Student: Which surface of the target does this nanobody cover?

Tutor: A mostly helical face, with its adjoining loops, on a WYL domain-containing protein from Enterobacterales. Every structure and binding effect here is computed, and none has been tested by experiment.

Student: The target sequence is: MNVRLNGLISGLVSYRYALDGRPLRRYPMEQQAQIITDWYILNTHGYIAWCTLKERGNITLDGDTTESVIRSQYQKTLQNFPWR

The starting binder is: QWQLVESGGGLVQAGGSLRLSCTASGFPISDAFTGWYRQTAGNEREWVALILSEDFILYADSVKGRFTISRDNAKNTVYLQMNSLKPEDTAVYYCTAQKLNIEEYSFYRYWGQGTPVTVSS

How do they meet?

Tutor: Numbering runs sequentially along each chain, without an antibody scheme. The binder's Phe33, in CDR1, rests on target Thr37, Tyr40 and Ile41. CDR2 covers a hydrophobic patch including target Trp39 and Trp83, while CDR3 reaches from target His45 to Asn58. Mutations are made in the binder, always on the best design so far, the template.

Student: What do F33Y, I57F and L100F do, one in each CDR?

Tutor: They are predicted to be harmful. In the template, Phe33 has its helical contacts, Leu100 lies against target His45 and Leu53, and Ile57 only grazes the target. Extra bulk might crowd the interface, but the mutant has no reliable pose to show it.

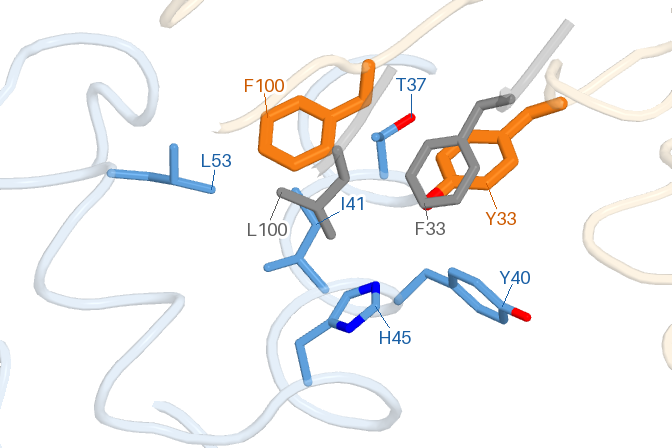
F33Y and L100F near target Tyr40, Ile41 and His45, with old side chains gray, new ones orange and target residues blue. The close-ups each come from a single predicted structure, whose polar contacts are dashed; only those that persist from model to model count as bonds in the text.

Student: What about L100Q and R109S in CDR3?

Tutor: That design is less likely to bind, by the model. Binder Arg109 hardly reaches the target, so making the hydrophobic Leu100 polar is a plausible cause, though the new contacts are uncertain.

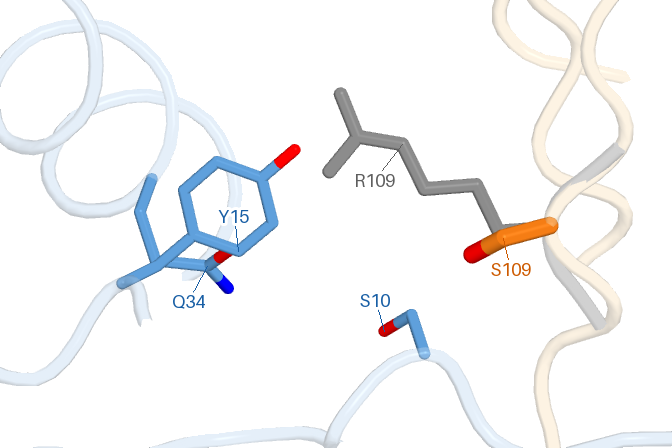
R109S overlaid on the template's pose, near target Ser10, Tyr15 and Gln34.

Student: And S53T in CDR2 with F107H in CDR3?

Tutor: The pair is predicted to be harmful. Binder Ser53 only brushes target Tyr40, whereas Phe107 leans on target Ile41 and Asn58. Histidine is a more polar ring, but without a trustworthy pose the cause stays open.

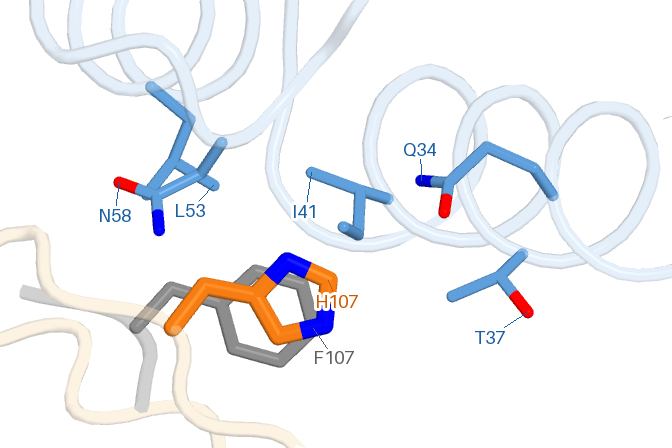
F107H beside target Thr37, Ile41 and Asn58.

Student: How do D31N and F107L fare?

Tutor: By the model, this design is more likely to bind, and it becomes the template. Binder Leu107 gives up target Ile41 but keeps the packing and backbone hydrogen bond with Asn58. Position 31, in CDR1, has no stable contact either way. Elsewhere, binder Arg109 gains a hydrogen bond to target Gln34, and binder Lys64 no longer sits near the like-charged target Arg25. These changes may help, but neither mutation can be credited alone.

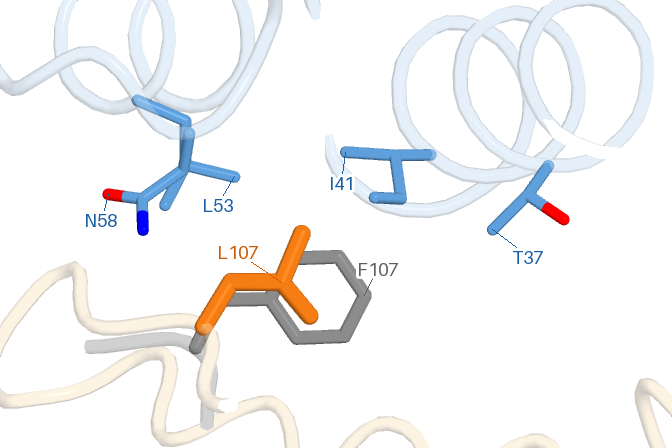
F107L beside target Ile41, Leu53 and Asn58.

Student: What happens with E104S and Y105P in CDR3?

Tutor: Binding is predicted to become less likely. The template's Glu104 backbone hydrogen-bonds to target Arg56, and its Tyr105 covers target Ala49 and Thr52. Proline restricts the backbone and might distort this loop, although the mutant cannot be placed with confidence.

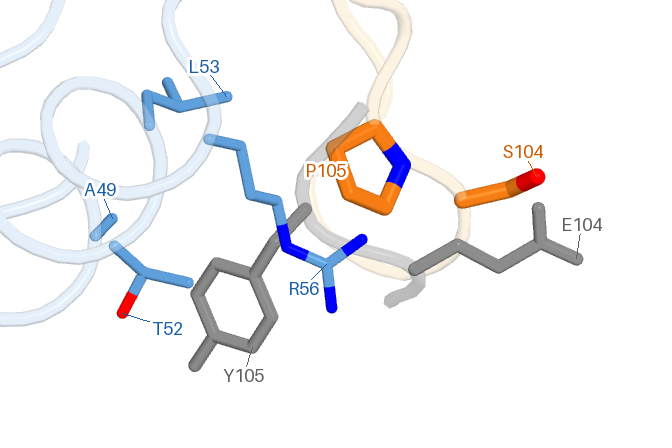
Y105P and E104S overlaid on the template's pose, near target Ala49, Thr52 and Arg56.

Student: And L52M with I57L in CDR2?

Tutor: They are predicted to be very harmful. Binder Leu52 touches target Tyr40, while Ile57 scarcely meets target Trp83. No dependable pose emerges, and the old contacts don't explain so large a loss from such conservative mutations.

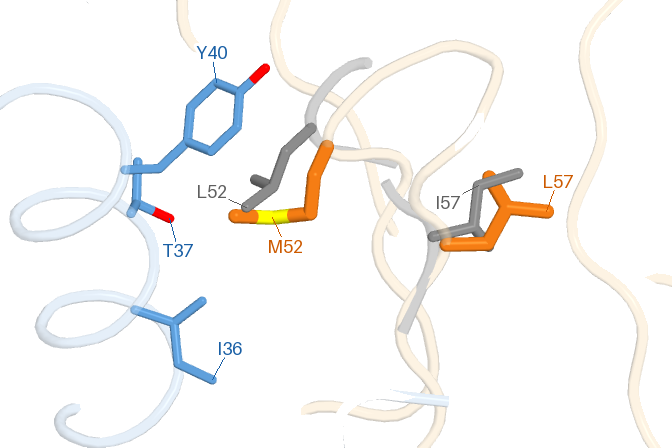
L52M and I57L overlaid on the template's pose, near target Ile36, Thr37 and Tyr40.

Student: What of L52F with Y105G?

Tutor: This design is far more likely to bind, by the model, and both mutations carry forward. Where leucine met only target Tyr40, Phe52 also reaches Ile36 and Thr37, suggesting that the broad ring covers this helix better. Gly105 loses tyrosine's packing, but its backbone hydrogen-bonds to target Asn58. Binder Leu100 and Ile102 also gain target Ile41 and Ala49 respectively, perhaps because glycine lets CDR3 settle. Each mutation's share is unknown.

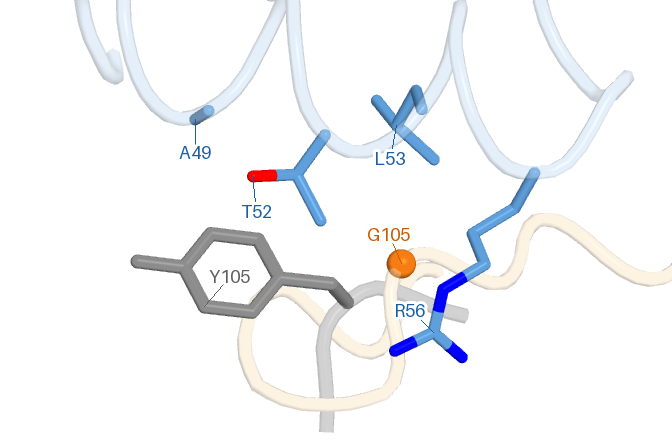
Y105G beside target Ala49, Thr52 and Arg56.

Student: How about L100Y and S106T in CDR3?

Tutor: Together they are predicted to be harmful. Binder Tyr100 keeps target His45 and Leu53 but loses Ile41. Thr106 hydrogen-bonds to target Arg56, where serine made only glancing contacts. That apparently fails to offset the losses, which include binder Ile102 leaving target Ala49 and Gly105 losing its bond to target Asn58.

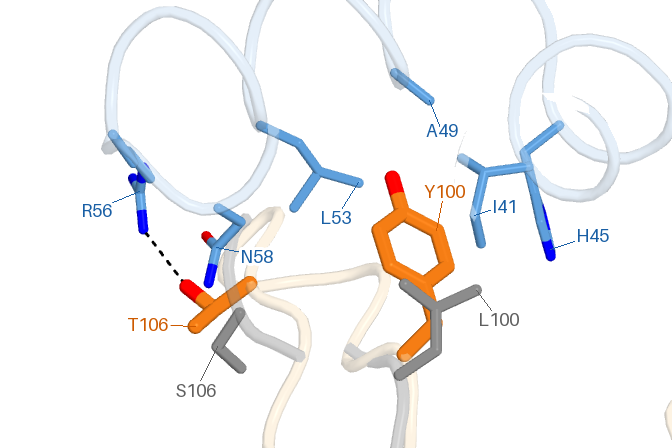
L100Y and S106T near target Ile41, His45, Leu53 and Arg56.

Student: What comes of F33I and I102E?

Tutor: The model makes binding much less likely. Binder Ile33 retains only target Tyr40, losing Thr37 and Ile41, and the pose shifts. Glu102, in CDR3, hydrogen-bonds to target His45 but abandons Ala49. Losing the ring, adding charge at a hydrophobic contact, or both could be responsible.

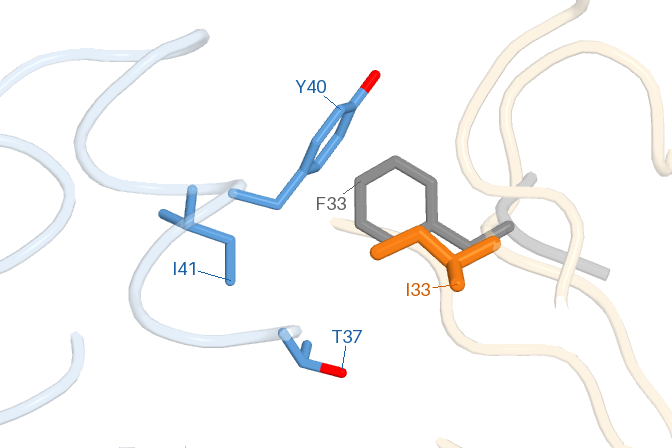
F33I beside target Thr37, Tyr40 and Ile41.

Student: And Q98M, G105F and S106T, all in CDR3?

Tutor: They are predicted to be strongly harmful. Binder Met98 rests on target Thr37, which glutamine only skimmed, and Phe105 trades glycine's hydrogen bond for target Ala49, Thr52 and Arg56. Binder Thr106 stays peripheral. However, Leu100 and Ile102 lose target Ile41 and Ala49, so the added packing may displace more useful contacts.

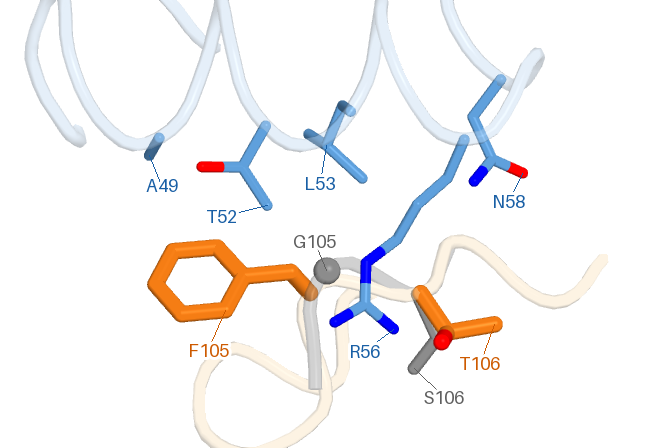
G105F and S106T near target Ala49, Thr52, Arg56 and Asn58.

Student: What do G105T and R109M give?

Tutor: A design less likely to bind, by the model. Binder Thr105 meets target Ala49 and Thr52, and its backbone bond moves from Asn58 to Arg56. Position 109 remains marginal. Again binder Leu100 and Ile102 lose target Ile41 and Ala49, hinting that a side chain at 105 hinders its neighbors.

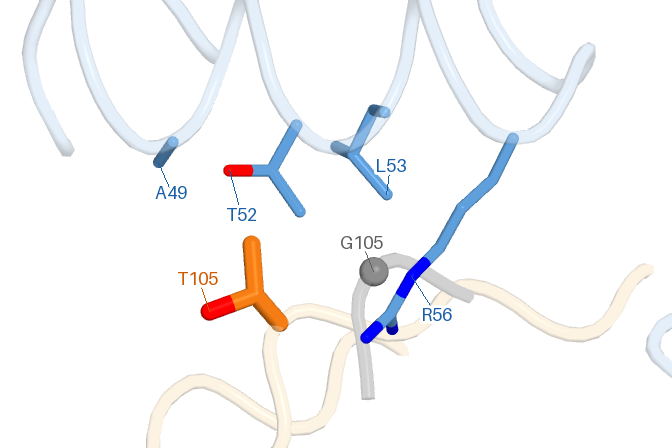
G105T beside target Ala49, Thr52 and Arg56.

Student: What about F56L in CDR2 with L100Y?

Tutor: That combination is predicted to be very harmful. Binder Leu56 keeps target Trp39 and Tyr40 but exchanges Trp83 for Phe81, while binder Tyr100 keeps leucine's partners. The pose moves, and framework Trp47 loses its hydrogen bond to target Gln32 and its contact with Ala33, which may be part of the cost.

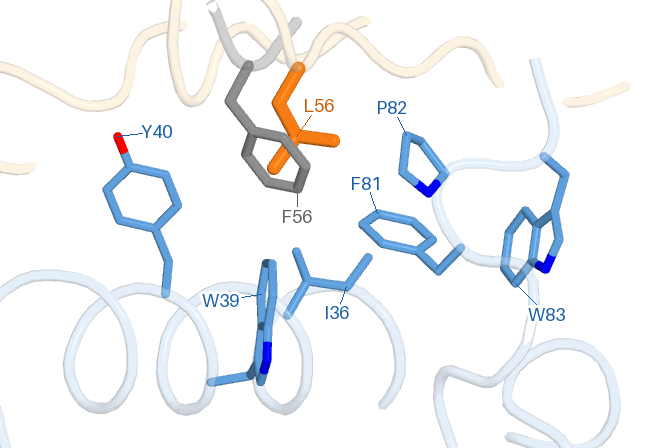
F56L among target Trp39, Tyr40, Phe81 and Trp83.

Student: And S53V with F56Y?

Tutor: Binding becomes far less likely, by the model. The template's Phe56 nestles among target Trp39, Tyr40 and Trp83, where an added hydroxyl might fit poorly. Valine at 53 could also crowd target Tyr40, which serine just brushes. With no credible pose, both remain guesses.

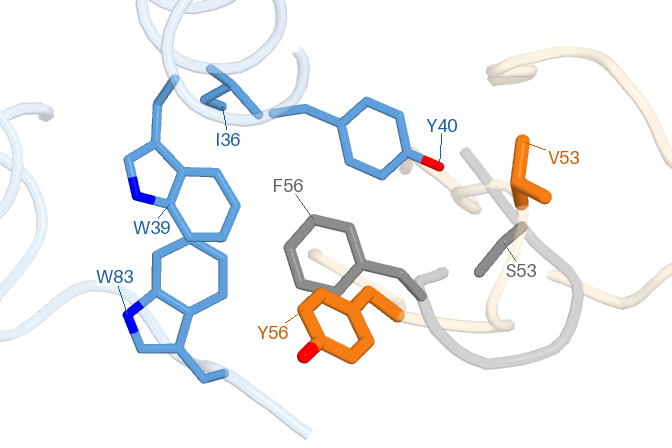
F56Y and S53V near target Trp39, Tyr40 and Trp83.

Student: How do L100I and L107F turn out?

Tutor: They are predicted to be harmful. Binder Phe107 adds target Thr37 and Ile41 to its Asn58 contact, but Ile100 holds only target Ile41, losing His45 and Leu53. Isoleucine branches nearer the backbone and may have the wrong shape to span that patch.

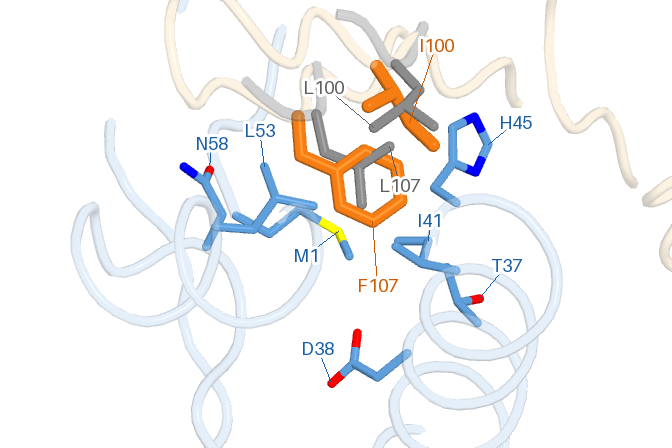
L107F and L100I near target Thr37, Ile41, His45 and Leu53.

Student: What if F33I and I102E come with F56I?

Tutor: The design is less likely to bind than the template, by the model. The pose shifts, binder Ile33 again loses target Thr37 and Ile41, and Glu102 hardly reaches target His45. Binder Ile56 keeps phenylalanine's aromatic partners. The setback is smaller than without F56I, so isoleucine seems tolerated there, at least in this background.

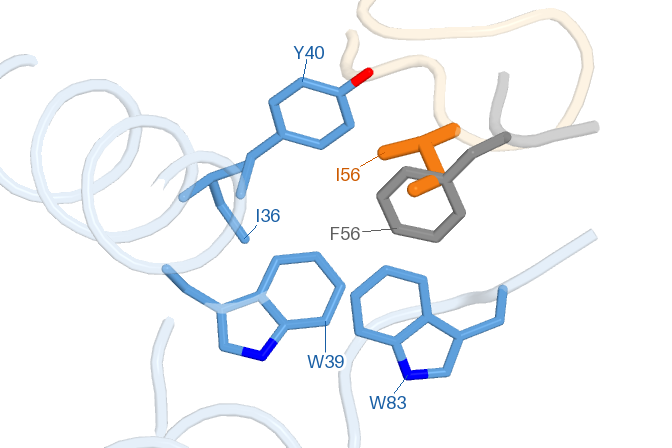
F56I among target Trp39, Tyr40 and Trp83.

Student: And L58V in CDR2, with L100Y and S106T?

Tutor: These are predicted to be helpful, and all are kept. Binder Val58 leaves target Ile36 and Trp83, keeps Phe81 and gains Pro82. Binder Tyr100 holds target Ile41, His45 and Leu53, while Thr106 makes little contact. The pose shifts, costing CDR3 its contact with target Ala49 but bringing framework Asp61 and Lys64 onto target Trp83. L100Y and S106T alone are predicted to harm the same template, so L58V makes the difference here, perhaps because its shorter side chain lets the binder reseat.

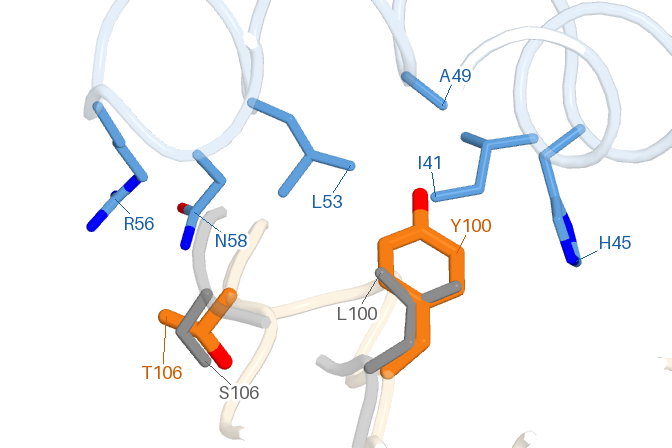
L100Y and S106T near target Ile41, His45, Leu53 and Arg56.

Student: Which design is best overall?

Tutor: That last one, carrying D31N, L52F, L58V, L100Y, Y105G, S106T and F107L. Its interface is confidently modeled, and it is predicted to be far more likely to bind than the start.

Its sequence is: QWQLVESGGGLVQAGGSLRLSCTASGFPISNAFTGWYRQTAGNEREWVALIFSEDFIVYADSVKGRFTISRDNAKNTVYLQMNSLKPEDTAVYYCTAQKYNIEEGTLYRYWGQGTPVTVSS

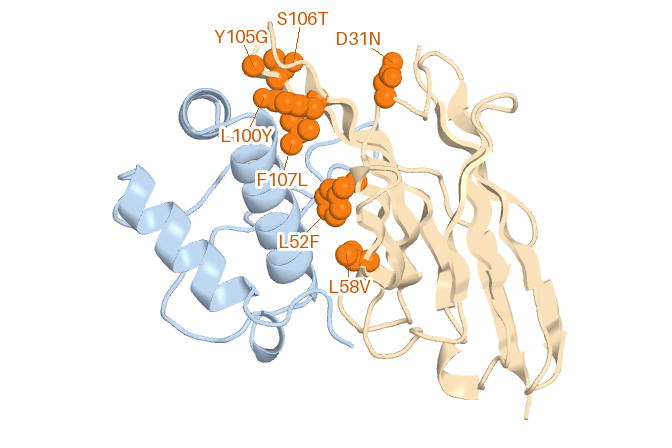
The final complex, with the target pale blue, the binder pale orange and side chains that differ from the start as orange spheres.

Student: So what does this target want from a binder?

Tutor: The predictions favor hydrophobic cover over target Ile36, Thr37, Trp39, Tyr40 and Ile41, supplied by binder Phe33, Phe52 and Phe56. In CDR3, they favor a residue at 100 that spans target Ile41, His45 and Leu53: leucine, or tyrosine when accompanied by Val58 and Thr106. They also favor a hydrophobic Ile102, glycine at 105 and leucine at 107, with the loop's backbone hydrogen-bonding to target Arg56 and Asn58. The framework contributes too, with Trp47 bonding to target Gln32, Asp61 forming a salt bridge with target Arg25, and Lys64 bonding to the backbone of target Trp83.

They disfavor designs that replace Phe33, put charge at 102 or restore a side chain at 105, though those mutations always come with others. Above all, they caution against gaining a contact at one position while loosening its neighbors.